The target is a bacterial DUF2283 domain-containing protein, possibly just one domain of it.

Target sequence: MNISYDKQADAMYIRFQEDKVEKTIKIQEGIIIDINSNGNLLGIELLDVSLKMPLESLSHIGFDFPIEKHKTLTSA

Starting nanobody, numbered sequentially along the chain: QVQLVESGGGLVQPGGSLRLSCAASGITGSIRYMGWYRQAPGKQRELVARSSIDGSTRYADSVKGRFTISRDNDKSTVYLQMNSLKPEDTAVYYCNIVIRLRYGGLYKSSWGQGTQVTVSS

Predicted structure:
Amino acid sequence: MNISYDKQADAMYIRFQEDKVEKTIKIQEGIIIDINSNGNLLGIELLDVSLKMPLESLSHIGFDFPIEKHKTLTSA
Amino acid sequence: QVQLVESGGGLVQPGGSLRLSCAASGITGSIRYMGWYRQAPGKQRELVARSSIDGSTRYADSVKGRFTISRDNDKSTVYLQMNSLKPEDTAVYYCNIVIRLRYGGLYKSSWGQGTQVTVSS
Repeated sequence: MNISYDKQADAMYIRFQEDKVEKTIKIQEGIIIDINSNGNLLGIELLDVSLKMPLESLSHIGFDFPIEKHKTLTSA
Repeated sequence: QVQLVESGGGLVQPGGSLRLSCAASGITGSIRYMGWYRQAPGKQRELVARSSIDGSTRYADSVKGRFTISRDNDKSTVYLQMNSLKPEDTAVYYCNIVIRLRYGGLYKSSWGQGTQVTVSS
């Protein structure tokens, strides 16, 4: 999973997997998803990020994954 | 290849109104934002108003309640209605468009040449 922020566009992209974008769907104002031809989630695009959250919060990212280190999630 | 053509600037007295227009052509991606920035002499360029593709808007605090951004999605045109103008609104106003490239998370920003707005008695 890759998270990027473009300061000039004030846009964040959360990429779950790499594939060709088939559809781009607005879920709500400033929240857009990309899906592939199979309907699988590729990424989430957030617009106007500075209006949705303090930009300071982008310097601190916590992951609470209750997944054991030796267990691998199957892709697809 | 994005081309932005601004119009509607000029000289106006304090308390007056102006309407800026910006027509975009040559767009090769999905529009994410259209908006206006301004730069007064000796100052940094600042955001005035921005409209997201999803219809949300953002204004500088100094123009809230006086300026209104709107857009015509069919014509790829953004407008700025400026009411109750003050001398401190004097600046070059720049049209800006942000497009998303095919690969998600990559963006391109394009700028107009600017239109002068002068508010003076």

All structures and binding effects described here come from prediction, and none from measurement.

## Tyrosine 33

Q: In the binder's CDR1, Y33 hydrogen-bonds to the backbone of target A9, D10 and D48 and rests against A9 and L47. What does Y33D do?

A: The candidate scores below the baseline, which remains the starting design. It cannot be placed reliably on the target. Aspartate probably lacks the reach for those backbone bonds, and it brings negative charge to an acidic patch.

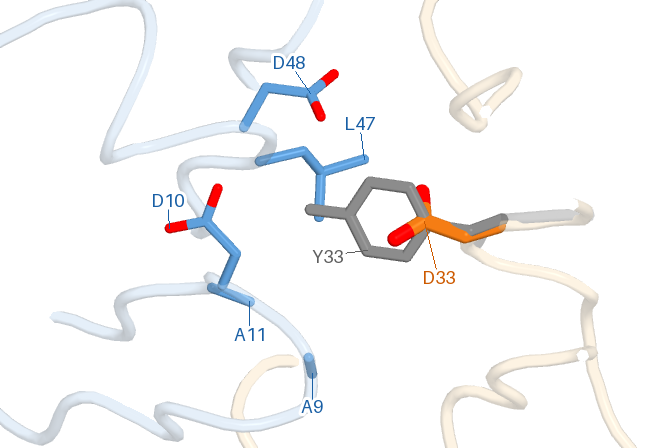
Y33D overlaid on the earlier pose near target A9, D10, L47 and D48, with the old side chain gray, the new one orange and target residues blue. Each close-up shows one of several predicted models, with close polar atoms joined by dashes; the text goes by what most predictions agree on, which may be fewer bonds.

## CDR1 and CDR2 together

Q: Binder R32 forms a salt bridge with target E45 and lies against L47. Binder I53 grazes target L47, G55 grazes E29, and S56 hydrogen-bonds to D48. How does R32K/I53L/G55A/S56R fare?

A: It is expected to hurt binding. The predicted pose is uncertain, and no mutation can be singled out, although lysine may be a poor substitute for arginine's broad, flat tip.

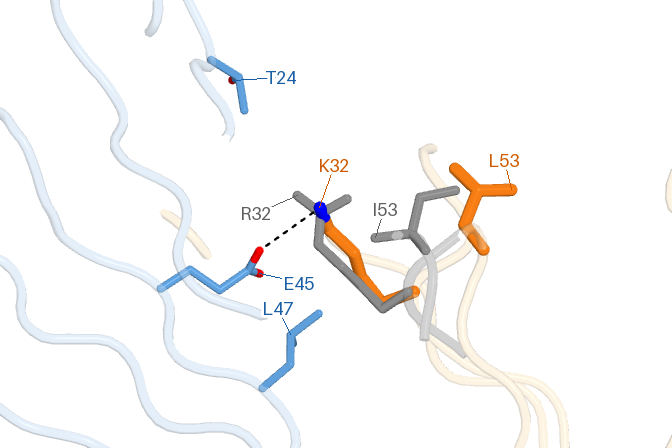
R32K and I53L beside target T24, E45 and L47.

## Rearranging the arginines

Q: Binder R50 pairs with target D10 and D48, and binder R100 with D34 and E45. What if Y33R/R50H/S56T/R100S replaces both, along with the backbone-binding Y33 and the D48 partner S56?

A: This scores below the baseline, with no dependable pose. Removing arginines from two acidic patches is a plausible cause, but the mutations' separate effects are unknown.

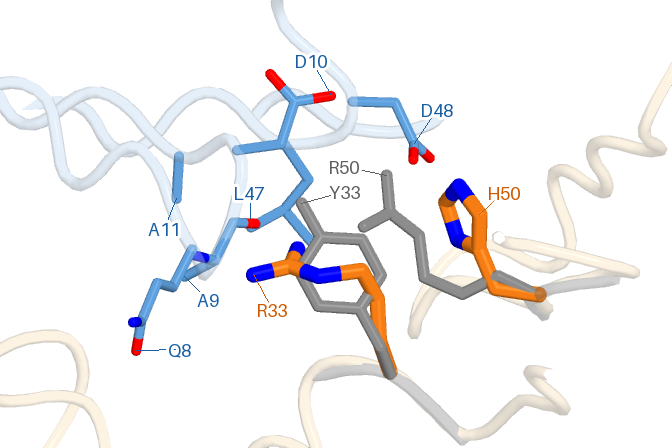
Y33R and R50H overlaid on the earlier pose near target A9, D10, L47 and D48.

## The hydroxyl at 107

Q: In CDR3, binder Y107 nestles against target D6, A9, A11 and E45, and hydrogen-bonds to E45. What follows from Y107F?

A: The mutation is expected to hurt, and the binder's placement becomes unclear. Phenylalanine keeps the ring and lacks only the hydroxyl, which suggests that the bond to target E45 matters.

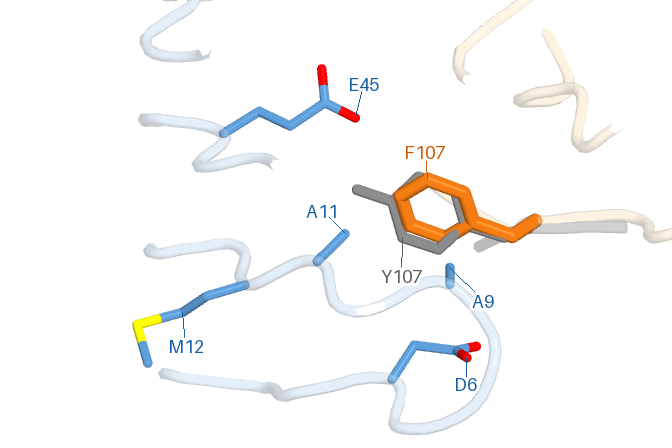
Y107F overlaid on the earlier pose among target D6, A9, A11 and E45.

## Glycine 104

Q: Binder G104, in CDR3, hydrogen-bonds through its backbone to target R15. How does G104P compare?

A: It scores above the baseline and is carried forward. The backbone bond survives, and the proline ring settles against target Y13 and V21, while binder R100 gains close contact with target E45. Proline probably covers nonpolar surface that glycine leaves bare, and it may also steady the loop.

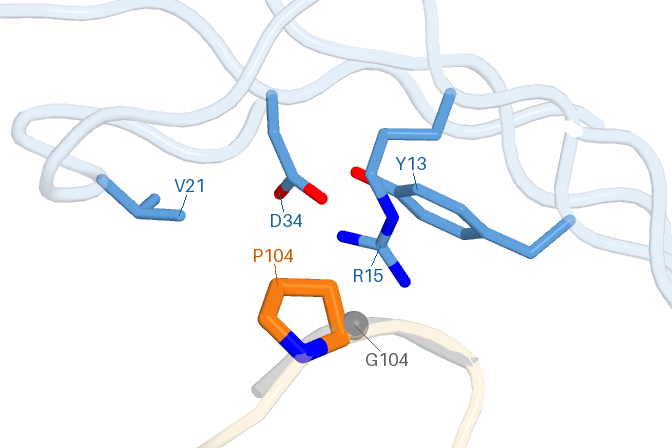
G104P with target Y13, R15, V21 and D34.

## Across CDR2 and CDR3

Q: Binder D54 touches target K26 and E29 and bonds to the backbone of G30, while binder G105 skims target S4, Y13 and R15. What happens in D54Y/R100W/G105N/Y107G, which also replaces both CDR3 partners of target E45?

A: The candidate scores far below the baseline and has no trustworthy pose. Losing the R100 charge and the Y107 ring together could explain this, though neither is isolated here.

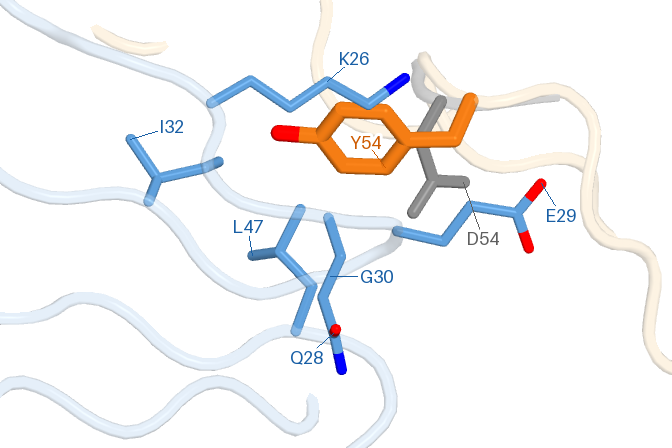
D54Y overlaid on the earlier pose near target K26, E29 and G30.

## Two serines and the base of CDR3

Q: Binder S52 and S56 both hydrogen-bond to target D48. Binder V98 touches target A9, and I99 has no lasting contact. What comes of S52N/S56E/V98I/I99V?

A: The set is expected to help, and it joins G104P in the baseline. Binder N52 keeps the bond to target D48, and I98 stays against A9. Binder E56 forms a salt bridge with target K52, despite lying near the like charges of E29 and D48.

Nearby, binder D54 gains a salt bridge to target K26, and binder Y33 touches D48. Binder R58 trades a hydrogen bond to target S50 for a salt bridge to D48, while binder R50 loses its salt bridges. Pairing with the target's lysines may drive the gain, but no mutation can claim it alone.

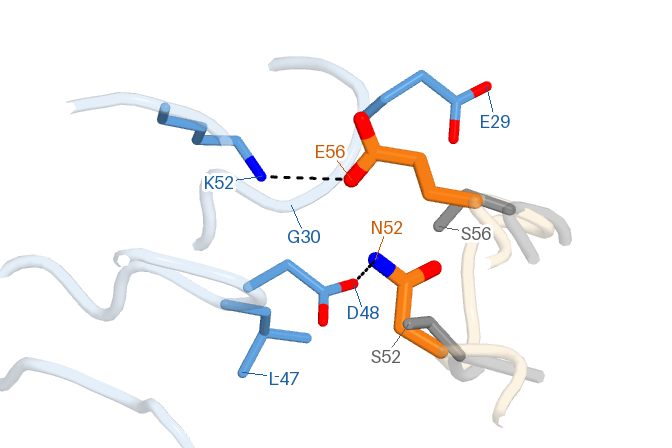
S56E and S52N near target E29, D48 and K52.

## An amide at 100

Q: Binder R100 forms salt bridges with target D34 and E45 and lies along E45. What is the effect of R100N?

A: It is expected to hurt greatly. Asparagine hydrogen-bonds to target E45 but makes no salt bridge, and binder Y103 loses its hold on target R15. Binder R50 regains its pairing with target D48, yet a short, neutral side chain seems unable to serve both acids at position 100.

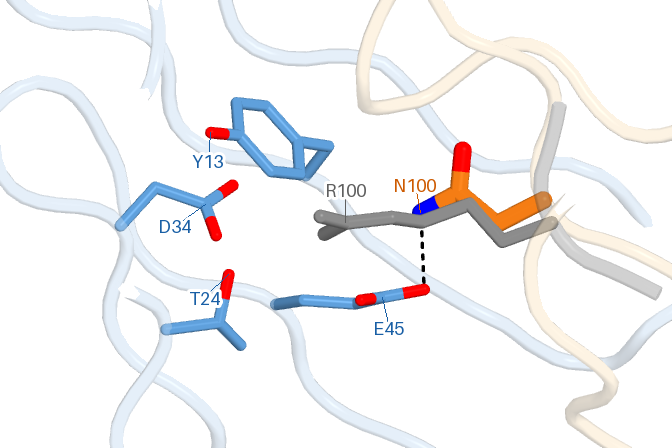
R100N with target Y13, D34 and E45.

## Arginine 58

Q: In CDR2, binder R58 pairs with target D10 and D48 and leans on L51. How does R58K do?

A: Lysine scores below the baseline. It still touches target L51, but the salt bridges vanish although the charge is unchanged. Arginine's longer reach and forked tip probably let it span the two aspartates.

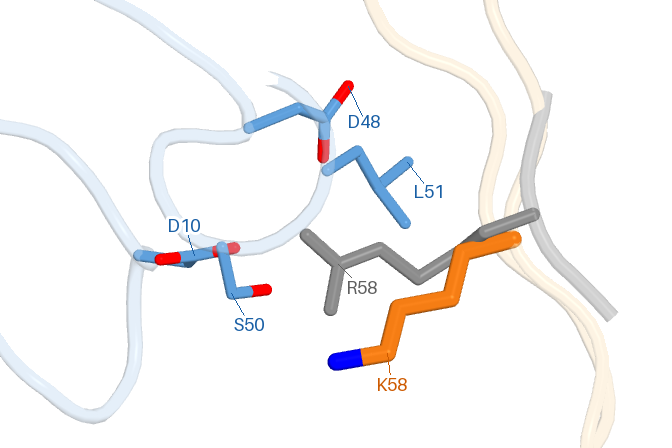
R58K near target D10, D48 and L51.

## Serine at 107

Q: Binder Y107 sets its ring against target D6, A9 and A11 and its hydroxyl against E45. What about Y107S?

A: The result scores far below the baseline, and no convincing pose emerges. Serine has a hydroxyl too, but it is probably too short to reach target E45 or fill the ring's space.

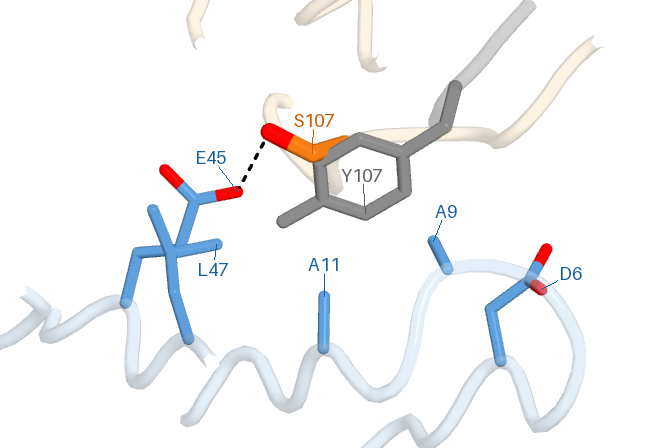
Y107S among target D6, A9, A11 and E45.

## Positions 52, 54, 98 and 100

Q: Binder N52 bonds to target D48, D54 pairs with K26, I98 touches A9, and R100 bridges D34 and E45. Where does N52F/D54Q/I98L/R100I land?

A: It scores below the baseline. The binder shifts, so that its F52 meets target L47, Q54 bonds to the backbone of T24, L98 touches D6, and I100 touches Y13. Binder R32 picks up target D34, and the CDR3 backbone makes new bonds to target R15, but binder Y33 loses its bonds to A9 and D10. The new arrangement apparently repays only part of what is lost, and the blame cannot be divided.

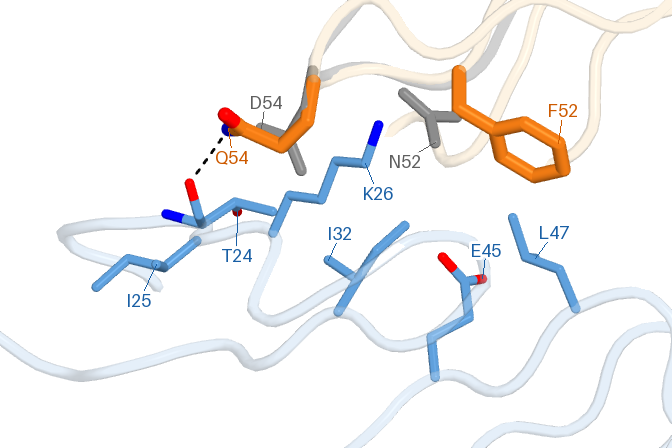
D54Q and N52F near target T24, K26 and L47, with the old binder overlaid on the new pose.

## The CDR2 turn and position 107

Q: Binder N52 bonds to target D48, D54 pairs with K26, G55 makes no regular contact, and Y107 bonds to E45. What does N52D/D54N/G55A/Y107N bring?

A: These mutations are expected to hurt greatly, and the pose is left unresolved. Loss of the tyrosine could suffice, judging by Y107S. An aspartate facing target D48 may add repulsion.

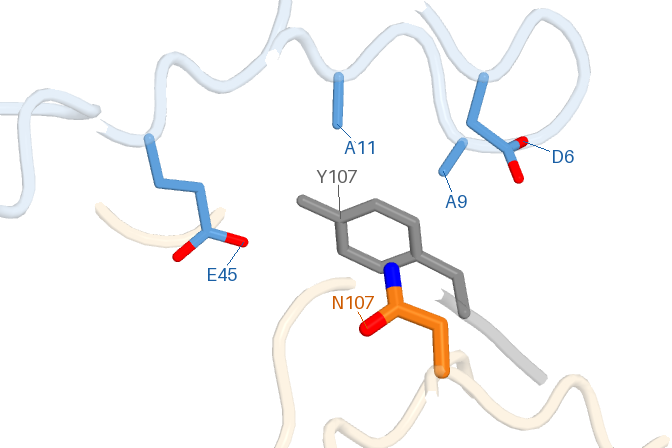
Y107N overlaid on the earlier pose among target D6, A9, A11 and E45.

## Leucine at 100

Q: Besides pairing with target D34 and E45, binder R100 lays its side chain against E45. How does the nonpolar R100L fare?

A: Leucine scores far below the baseline. It only brushes target E45, and binder Y103 no longer rests on target R15, although binder R50 again pairs with D48. The two acids are likely left poorly compensated beside a greasy side chain.

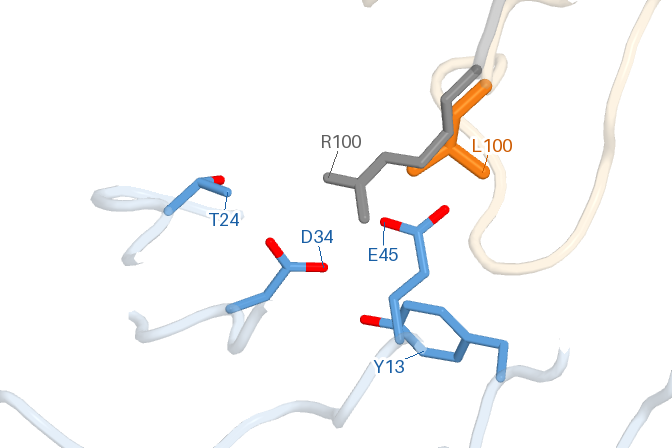
R100L with target Y13, D34 and E45.

## Isoleucine 98

Q: Binder I98, at the base of CDR3, sits against target A9. What does I98T change?

A: It is expected to hurt. Threonine makes no lasting target contact. Binder Y33 and R58 also lose side-chain contacts with target D48, and binder S109 loses a hydrogen bond to target Q8. A smaller, more polar residue probably supports the fit around target A9 less well.

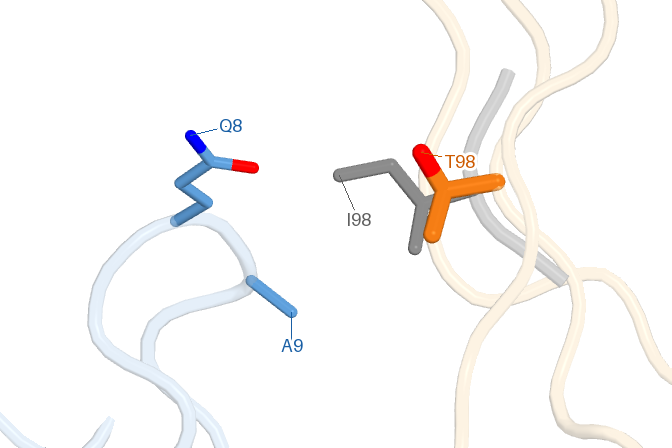
I98T beside target Q8 and A9.

## Around target E45 and R15

Q: Binder R32, R100 and Y107 all engage target E45, and binder Y103 hydrogen-bonds to and rests on target R15 and E18. How does R32H/R100E/Y103W/Y107K compare?

A: It scores far below the baseline, without a credible pose. Every one of those E45 partners is replaced, and glutamate at 100 would face two target acids. Either could contribute, and the effect of Y103W alone is unknown.

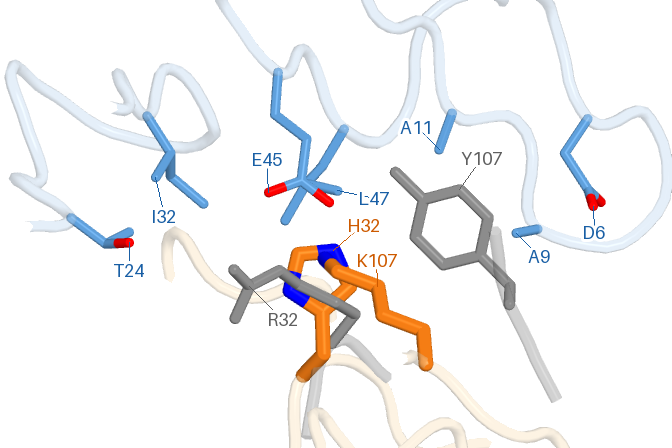
Y107K and R32H overlaid on the earlier pose near target D6, A9, E45 and L47.

## Glycine 105

Q: Binder G105 makes only glancing contact with target S4, Y13 and R15. What does G105P do next to P104?

A: It scores about level with the baseline and is not kept. The new proline and binder Y103 both settle against target Y13, and binder R50 pairs with D48. However, Y103 swaps its hydrogen bonds to target R15 and E18 for one to the backbone of Q17, and binder R100 sits less snugly against E45. Gains and losses seem to cancel.

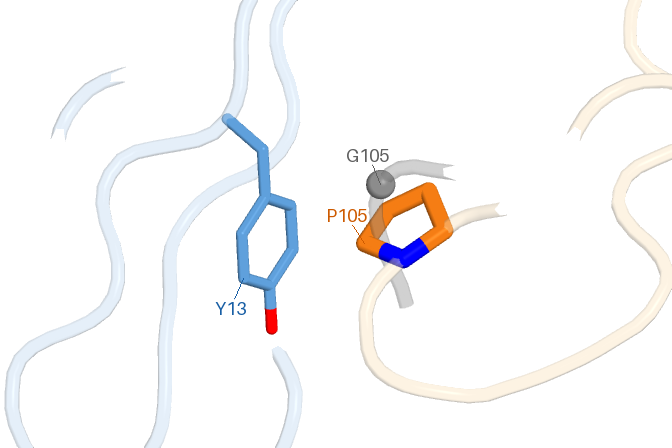
G105P beside target Y13.

## Valine at 107

Q: The ring of binder Y107 covers target A9 and A11, next to D6 and E45. What results from Y107V?

A: Valine is expected to hurt greatly, and the binder finds no well-defined placement. Nonpolar character alone seems insufficient. Together with phenylalanine and serine, this suggests that the site needs both the ring and its hydroxyl.

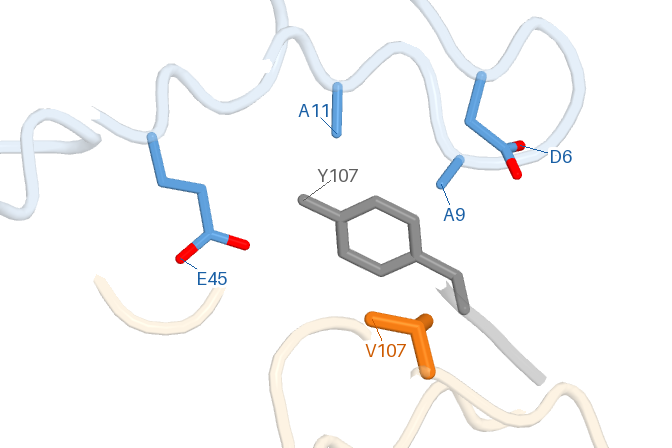
Y107V overlaid on the earlier pose among target D6, A9, A11 and E45.

## Lysine at 100

Q: Binder R100 offers its positive charge to both target D34 and E45. How does R100K perform?

A: It scores far below the baseline. Lysine pairs with target D34 and touches E45, but forms no salt bridge there. Binder Y103 also loses its grip on target E18 and some contact with R15. As with asparagine and leucine, the inference is that arginine is needed to engage both acids and keep the neighbouring loop in place.

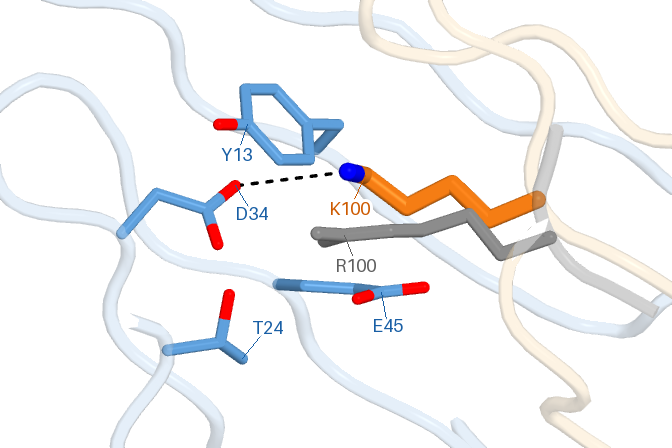
R100K with target Y13, D34 and E45.

## Glycine 29

Q: Binder G29, in CDR1, has no persistent contact with the target. What is the effect of G29L?

A: The candidate scores above the baseline and is kept. Leucine makes no persistent contact either. Binder R50 regains its salt bridge to target D48, but that also happens in candidates that do not improve, so the contacts do not explain the gain. An effect on CDR1's shape is possible.

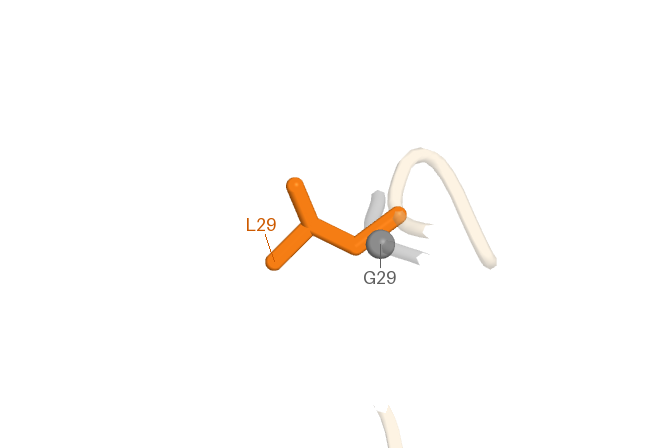
G29L, with no target residue close enough to be drawn.

## The resulting design

The best design carries G29L/S52N/S56E/V98I/I99V/G104P. It scores far above the starting nanobody, and its interface is predicted with moderate confidence.

Final sequence: QVQLVESGGGLVQPGGSLRLSCAASGITLSIRYMGWYRQAPGKQRELVARSNIDGETRYADSVKGRFTISRDNDKSTVYLQMNSLKPEDTAVYYCNIIVRLRYPGLYKSSWGQGTQVTVSS

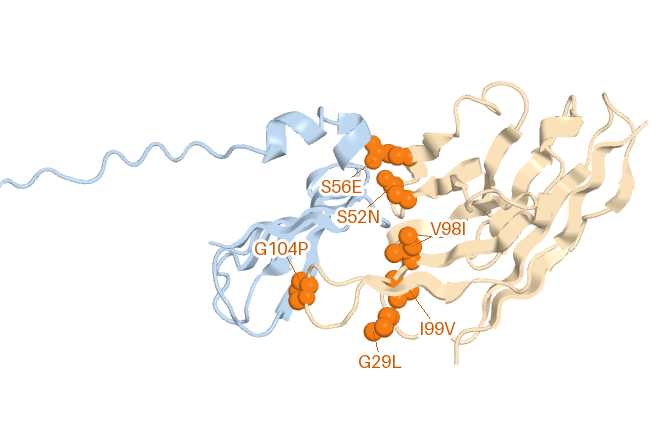
The whole final complex, with the target pale blue, the binder pale orange and side chains that differ from the start as orange spheres.

## What this target wants

The predictions favor a binder that meets the target's acidic residues with arginines and tyrosines. The clearest preferences are binder R100 spanning target D34 and E45, and binder Y107 covering A9 and A11 while bonding to E45. Binder R58 suits target D10 and D48, and binder Y33 suits the backbone there. Binder R32, R50 and Y103 also make contacts, but are never tested alone.

Small nonpolar patches favor proline at binder 104, against target Y13 and V21, and isoleucine over threonine at 98, against A9. Acids at binder 54 and 56 can pair with target K26 and K52, and asparagine at 52 bonds to D48, though evidence for these comes only from combined mutations. Leucine at binder 29 is favored for reasons that remain unclear.

The predictions argue against lysine as a stand-in for arginine at binder 58 or 100, neutral residues at 100, aspartate at 33, and removing either the ring or the hydroxyl at 107.